# Designing a nanobody against a plasmid stabilization system protein

The target was a plasmid stabilization system protein, or possibly one domain of it, from unclassified Candidatus Peregrinibacteria.

Target sequence: MDKIQKFLLKLNTANRITLLEALNDVKALNLEKYDIKQLQGFRSIFRLRKGKIRIIFRKDGDIGTLLDISYRKDAYRK

Starting nanobody, numbered sequentially along the chain: QVQLQESGGGLVQAGGSLRLSCAASGSSISNYVAGWYRQAPGKQREFVAISIGGLRDVAGSVKGRFTISRDNAKNTVYLQMNSLEPEDTAVYYCNVLDWRRDYWGQGTQVTVSA

Predicted structure:
């Protein structure tokens, strides 16, 4: 089972929808509505925050490449 | 590579039903996260339904009316839409994704008349 599938299956519906929207936006570098910070010491690596979701990604030209996804633990209970 | 083609849209009276199909070619999508989204004129694209392995879920606004399903033998994802309302009028898009890639269809128009 793919890493995205395993992660999504652990979430409640609202957090699942939020993550799907953010994943699509990161892959397309549609980042205007997100809290974005460049990781210190890395030229092309960024962190996106949206609610309880944190996505680490790299900008590769016009595409965002996913590096990591994490959630606060309380997201799983709701 | 995966290519998606939606079909089954059209004009229907309120209260009617439609079944949308999303046929995939290029590779099997049985292990992808599959979903349906819609976009009405002047609005942002919104989530409608998702299928993850055995899990199926829909947006609250269509709960009890819409159902997502798959036929892996036909490499196809479906959206059964019952009790259609004028506010369901939109272009409906199929999406599949895994860790590396996501793919979108070009959409099929659904128009629900009063």
């Amino acid at each position: 089972m793919d890493k995205i599938q395993k992660f999504l299956l652990k979430l409640n519906t609202a957090n699942r929808i939020t993550l799907l929207e953010a994943l699509n936006d990161v892959k397309a570098l549609n980042l205007e509505k997100y809290d974005i910070k460049q990781l210190q010491g890395f030229r092309s690596i960024f962190r996106l925050r949206k609610g309880k979701i944190r996505i680490i990604f790299r900008k590769d030209g016009d595409i965002g490449t996913l590096l990591d996804i994490s959630y606060r633990k309380d997201a799983y209970r709701k | 590579q995966v290519q998606l083609q939606e079909s089954g849209g059209g004009l229907v009276q309120a209260g009617g039903s439609l079944r949308l199909s999303c046929a995939a070619s290029g590779s099997s999508i049985s292990n992808y996260v599959a979903g349906w989204y819609r976009q009405a004129p002047g609005k942002q694209r919104e989530f409608v339904a998702i299928s993850i392995g055995g899990l199926r879920d829909v947006a609250g606004s269509v709960k009890g009316r819409f159902t997502i399903s798959r036929d892996n033998a036909k490499n196809t994802v479906y959206l059964q839409m019952n009790s259609l309302e004028p506010e369901d009028t939109a272009v409906y898009y199929c999406n599949v994704l895994d860790w590396r890639r996501d793919y979108w269809g070009q959409g099929t128009q659904v128009t629900v008349s009063a």

All structures and binding changes described here were computed predictions, not experimental observations.

## The three binding loops

The first step, Leu55Trp, replaced a CDR2 leucine that lay against the target's Leu9 and Arg16. With this mutation, the binder was predicted to underperform the starting design, which remained the baseline. No reliable binding pose emerged; the indole may have been too bulky for the site.

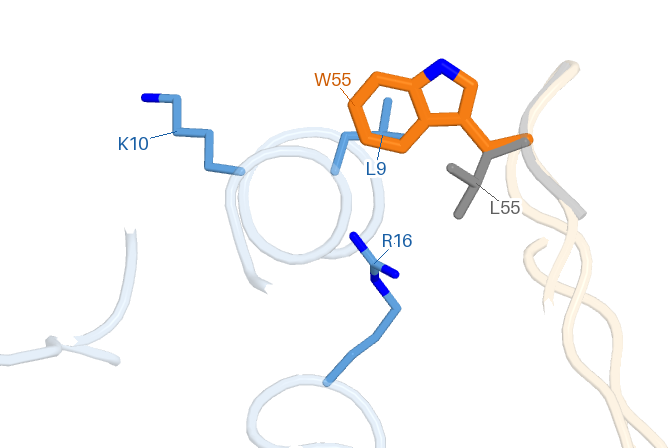
Leu55Trp overlaid on the baseline pose, with the old side chain gray, the new one orange, and target Leu9, Lys10 and Arg16 blue. Throughout, dashed lines are the polar contacts of just the one model drawn; the description keeps to bonds found in a majority of the models.

Asn31Lys changed a CDR1 residue that shared a backbone hydrogen bond with target Gln5. The computed verdict was that it destabilized binding. The variant could not be placed with confidence, and a backbone contact alone did not explain the loss.

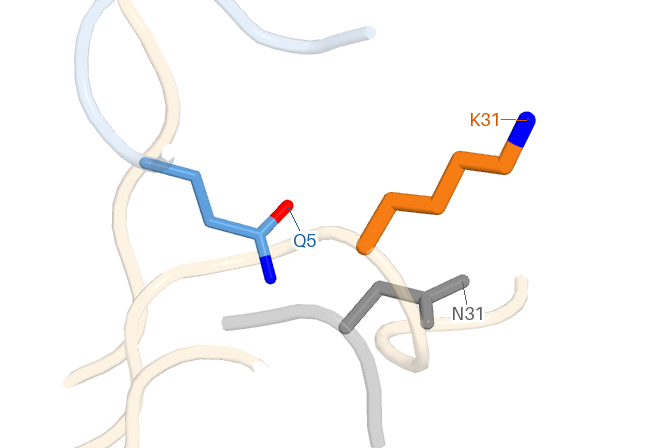
Asn31Lys beside target Gln5.

Trp99Gln altered a CDR3 residue that made a backbone hydrogen bond with target Asp2 and nestled against target Lys3, Ile4 and the strand from Leu66 to Ile69. The modelled grip loosened. The pose became uncertain, probably because glutamine could not replace the ring's broad nonpolar surface.

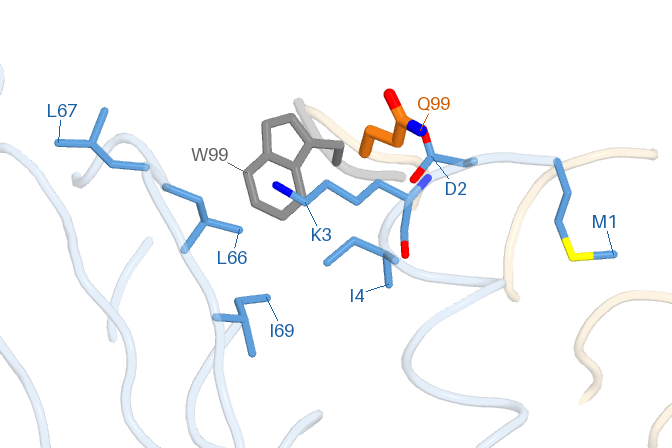
Trp99Gln overlaid on the baseline pose, near target Asp2, Lys3, Ile4, Leu66, Leu67 and Ile69.

Val33Pro replaced a CDR1 valine resting on target Gln5 and Leu8. A binder carrying it was expected to fall short of the baseline. No dependable pose was found; proline, which restricts the backbone and lacks an amide hydrogen, may have distorted the loop.

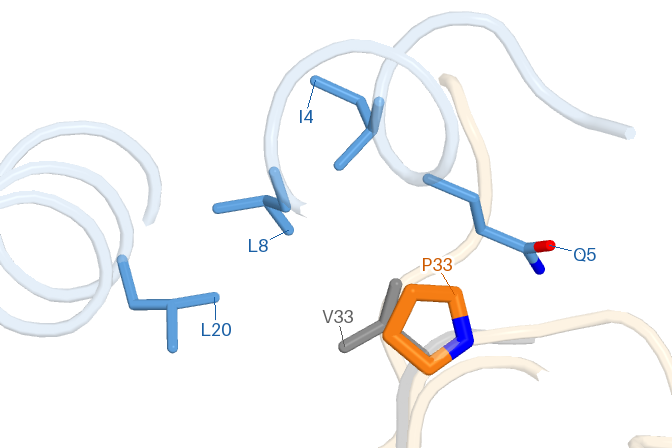
Val33Pro overlaid on the baseline pose, near target Ile4, Gln5, Leu8 and Leu20.

Arg101Asp reversed the charge of a CDR3 residue that only grazed target Lys27. The prediction classed it as stabilizing for binding, and it entered the baseline. Asp101 also just brushed Lys27, but the binder's Leu97 now leaned on that lysine, and its Trp99 gained a backbone hydrogen bond to it. Removing a repulsive positive charge plausibly let the loop settle closer.

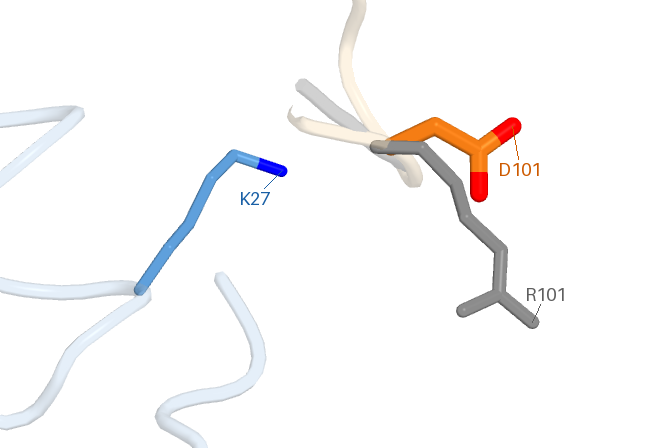
Arg101Asp beside target Lys27.

## CDR2 and CDR3 against the target helices

Ile52Arg changed a CDR2 side chain seated among target Gln5, Leu8, Leu9 and Arg16. The predicted grip loosened greatly. No credible pose remained, probably because a long, positive side chain suited neither the leucines nor the neighbouring arginine.

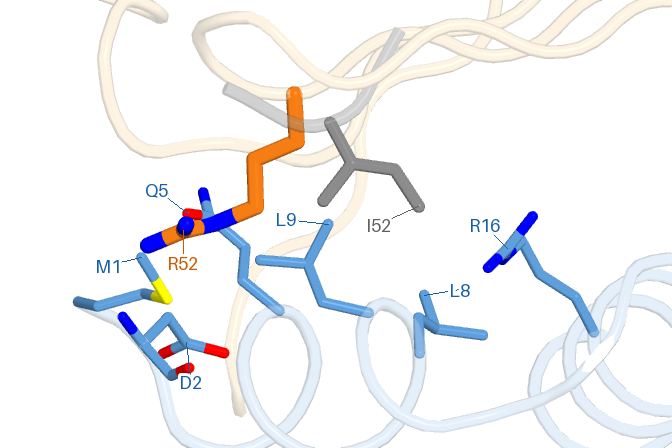
Ile52Arg overlaid on the baseline pose, near target Gln5, Leu8, Leu9 and Arg16.

Leu97Tyr replaced the CDR3 leucine touching target Leu23 and Lys27. With tyrosine there, predicted binding fell far below the baseline. The variant's placement was unresolved, but a larger, rigid ring may have crowded the helix.

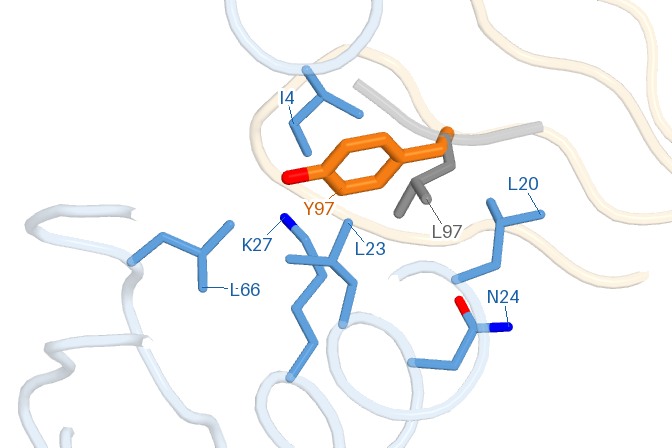
Leu97Tyr overlaid on the baseline pose, near target Leu20, Leu23, Asn24 and Lys27.

Ile52Phe+Asp98Gly altered both loops. The binder's Ile52 touched target Gln5, Leu8, Leu9 and Arg16, while its Asp98 sat against the like-charged target Asp2 and shared a backbone hydrogen bond with target Lys27. The pair was computed to destabilize binding severely. No trustworthy pose resulted. Crowding by phenylalanine, added flexibility from glycine, or both could have been responsible.

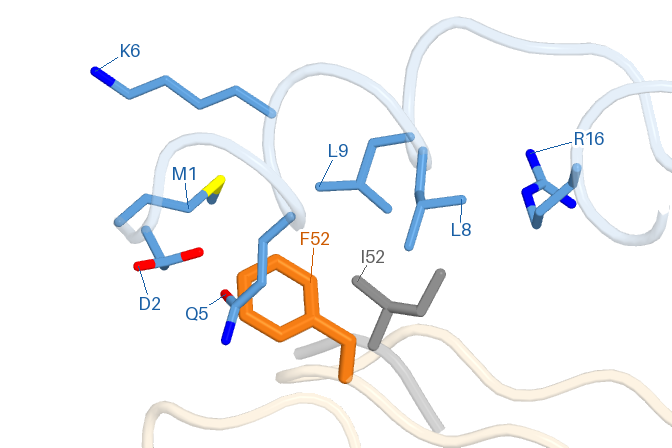
Ile52Phe from the double mutant, overlaid on the baseline pose near target Gln5, Leu8, Leu9 and Arg16.

Asp57Val replaced a CDR2 carboxylate that hydrogen-bonded to target Thr13 and formed a salt bridge with target Arg16. The modelled hold weakened sharply. The pose was left in doubt, presumably because valine could supply neither polar interaction.

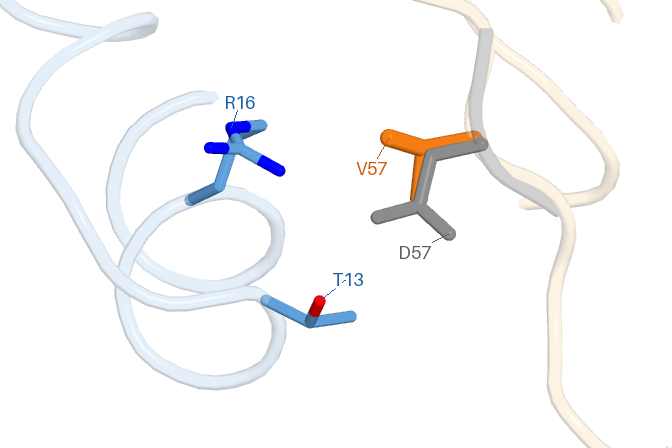
Asp57Val overlaid on the baseline pose, near target Thr13 and Arg16.

Tyr32Glu+Asp102Pro changed a CDR1 tyrosine that skimmed target Gln5 and a CDR3 aspartate lying against target Lys27. With both included, the binder was predicted to trail the baseline by a wide margin. It found no convincing pose. The new charge or the constrained backbone might have disturbed a loop, but their effects could not be separated.

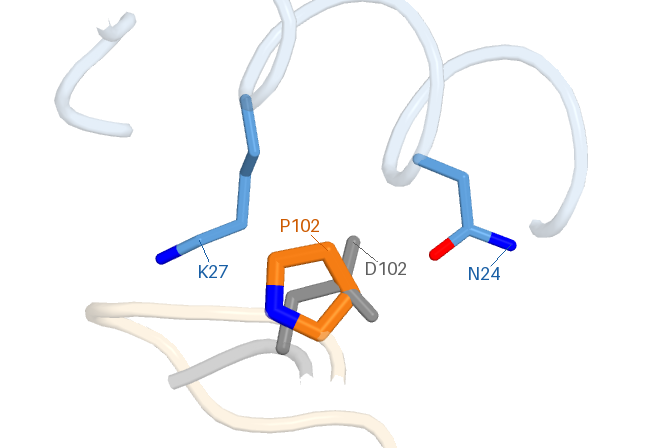
Asp102Pro from the double mutant, near target Asn24 and Lys27.

## Around the target's Arg16 and Lys27

Leu55Glu again replaced the leucine beside target Leu9 and Arg16. The computed effect on binding was stabilizing, and the mutation joined the baseline. Glu55 still touched Leu9 and formed salt bridges with target Arg16 and Arg77, while the binder's Gly53 gained a backbone hydrogen bond to target Gln5. Together with the tryptophan result, this suggested that the site rewarded complementary charge over bulk.

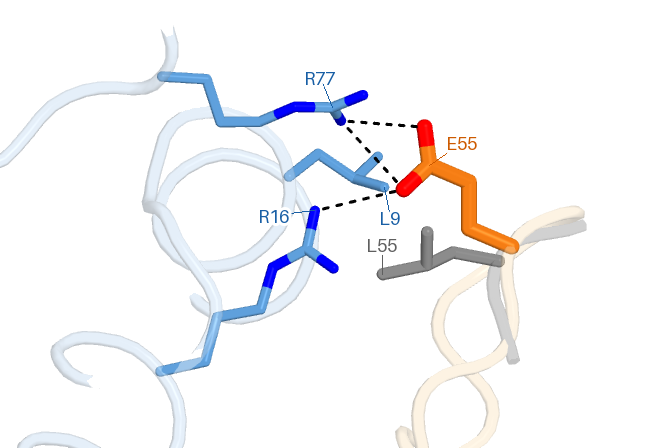
Leu55Glu with target Leu9, Arg16 and Arg77.

Asp102Ala trimmed the side chain resting on target Lys27. The predicted grip tightened, and this variant became the baseline. Ala102 kept the contact, and the binder's Asn95 gained a hydrogen bond to target Asn24. The aspartate had formed no salt bridge with the lysine, so removing it may have spared the cost of stripping water from a poorly paired charge.

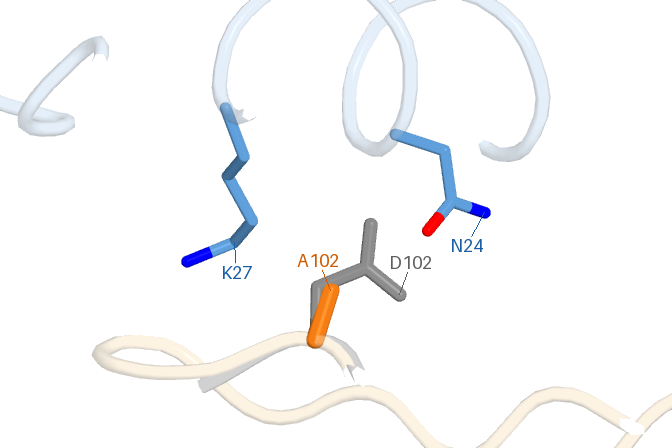
Asp102Ala with target Asn24 and Lys27.

## The target's N-terminal helix and its surroundings

Ile52Leu shifted the branch point of the side chain touching target Gln5, Leu8, Leu9 and Arg16. This binder was expected to track the baseline closely and was not adopted. Leu52 lost touch with Arg16 but retained the other contacts, which apparently sufficed.

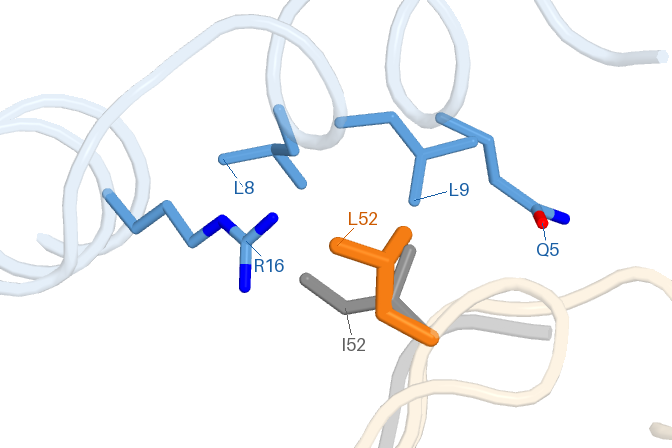
Ile52Leu with target Gln5, Leu8, Leu9 and Arg16.

Ala34Val enlarged a CDR1 residue that had no lasting contact with the target. It was computed to be neutral for binding, so alanine stayed. Valine likewise made no consistent contact, which probably explained the indifference.

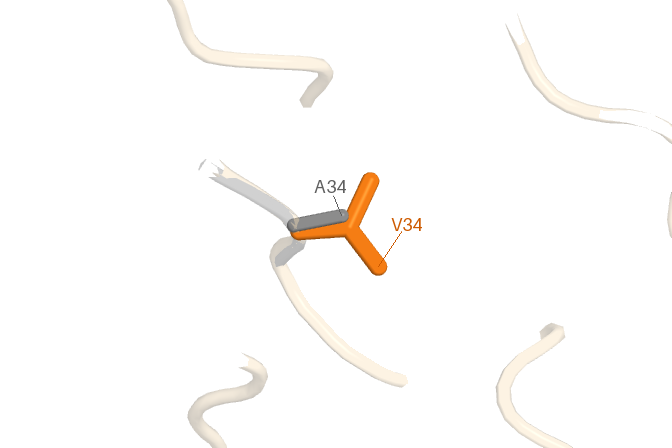
Ala34Val, with no target residue near enough to be drawn.

Tyr32Phe removed the hydroxyl from a residue in glancing contact with target Gln5. The modelled grip neither tightened nor loosened, and the baseline stood. Phenylalanine met Gln5 just as lightly, suggesting that the hydroxyl contributed little.

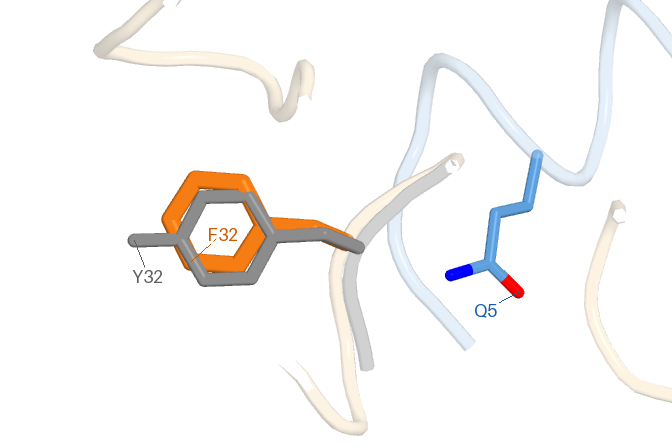
Tyr32Phe beside target Gln5.

Ile52Val shortened the side chain lying among target Gln5, Leu8, Leu9 and Arg16. With valine, predicted binding roughly matched the baseline, which was kept. Val52 preserved all but the Arg16 contact, and the binder's framework Tyr37 now touched target Leu20 and hydrogen-bonded to target Asn24. Position 52 seemed to accept branched aliphatic residues about equally.

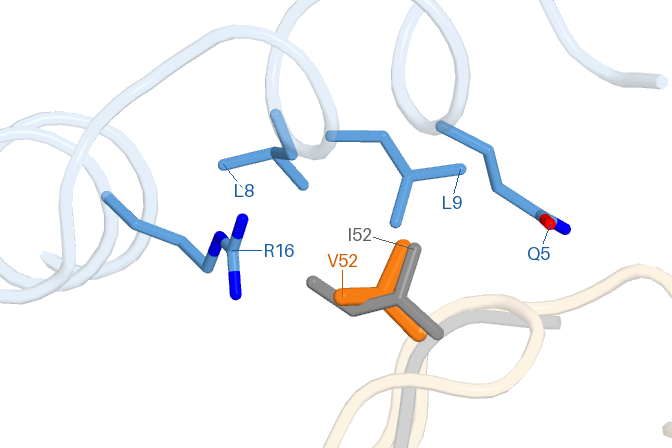
Ile52Val with target Gln5, Leu8, Leu9 and Arg16.

Leu97Phe replaced the leucine set against target Leu23 and Lys27. The prediction was destabilizing for binding, so leucine was retained. The ring contacted target Ile4 and Leu20 instead. The binder's Tyr37 gained a hydrogen bond to target Asn24, but its Arg100 lost a backbone hydrogen bond to target Lys27. As with tyrosine, an aromatic ring apparently fitted poorly where leucine had sat.

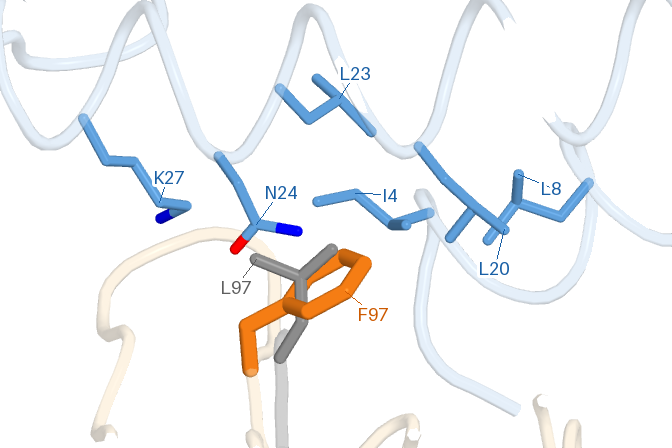
Leu97Phe with target Ile4, Leu20, Leu23, Asn24 and Lys27.

Ile52Leu+Gly53Pro changed the isoleucine touching target Gln5, Leu8, Leu9 and Arg16, along with a glycine that only lightly met Gln5. The predicted grip tightened, and both mutations entered the baseline. Leu52 lay against target Leu8 and Leu9, and Pro53 against target Met1 and Gln5, although the binder's Asn31 lost its backbone hydrogen bond to Gln5. Because Ile52Leu alone had been neutral, proline probably supplied the gain, at least alongside leucine, by adding contact surface or stiffening the loop.

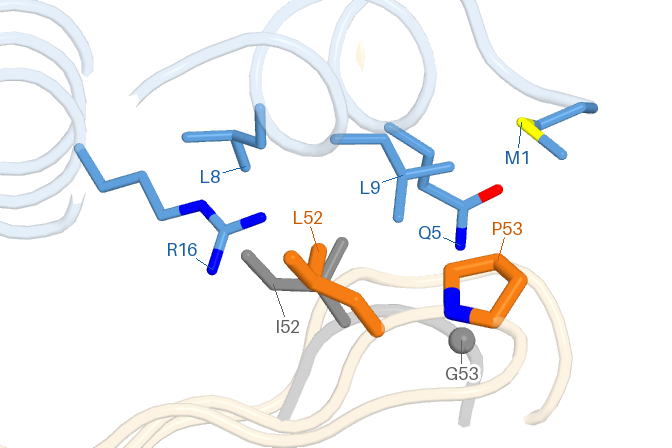
Ile52Leu+Gly53Pro with target Met1, Gln5, Leu8, Leu9 and Arg16.

## The interface as a whole

The best design carried Ile52Leu+Gly53Pro+Leu55Glu+Arg101Asp+Asp102Ala. It was predicted to bind far better than the starting nanobody, with a confidently modelled interface.

Final sequence: QVQLQESGGGLVQAGGSLRLSCAASGSSISNYVAGWYRQAPGKQREFVAISLPGERDVAGSVKGRFTISRDNAKNTVYLQMNSLEPEDTAVYYCNVLDWRDAYWGQGTQVTVSA

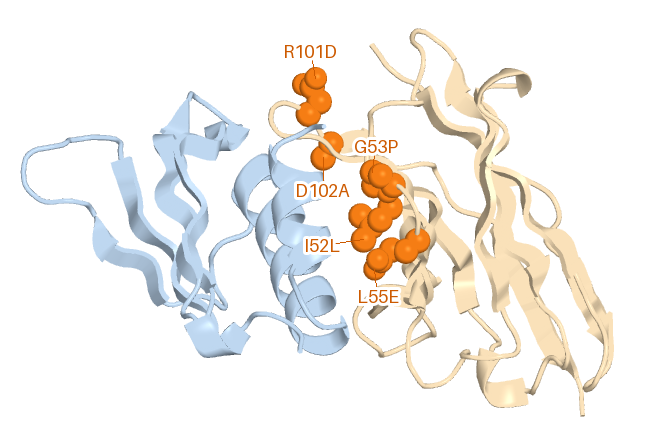
The final complex, with the target pale blue, the binder pale orange, and side chains that differ from the start as orange spheres.

The predictions favored compact nonpolar binder residues against the target's helices: valine at 33, a branched aliphatic residue at 52, proline at 53 (tested only with Leu52) and leucine at 97. They also favored tryptophan at 99, spanning the target's N-terminal residues and the Leu66 to Ile69 strand. The binder's Phe47, Ile50 and Trp104 added further helix contacts but were never varied.

The preferred charge depended on location. Acidic side chains at binder positions 55 and 57 paired with target Arg16, and Glu55 also reached target Arg77. Near target Lys27, the predictions preferred aspartate to arginine at binder position 101, yet alanine to aspartate at 102, so a nearby lysine did not always call for an acid.

In the binder, the predictions argued against aromatic rings at 97, tryptophan at 55, arginine at 52, lysine at 31, proline at 33, valine at 57 and glutamine at 99. Ile52Phe+Asp98Gly and Tyr32Glu+Asp102Pro were strongly disfavored as pairs, with the share of each mutation unknown.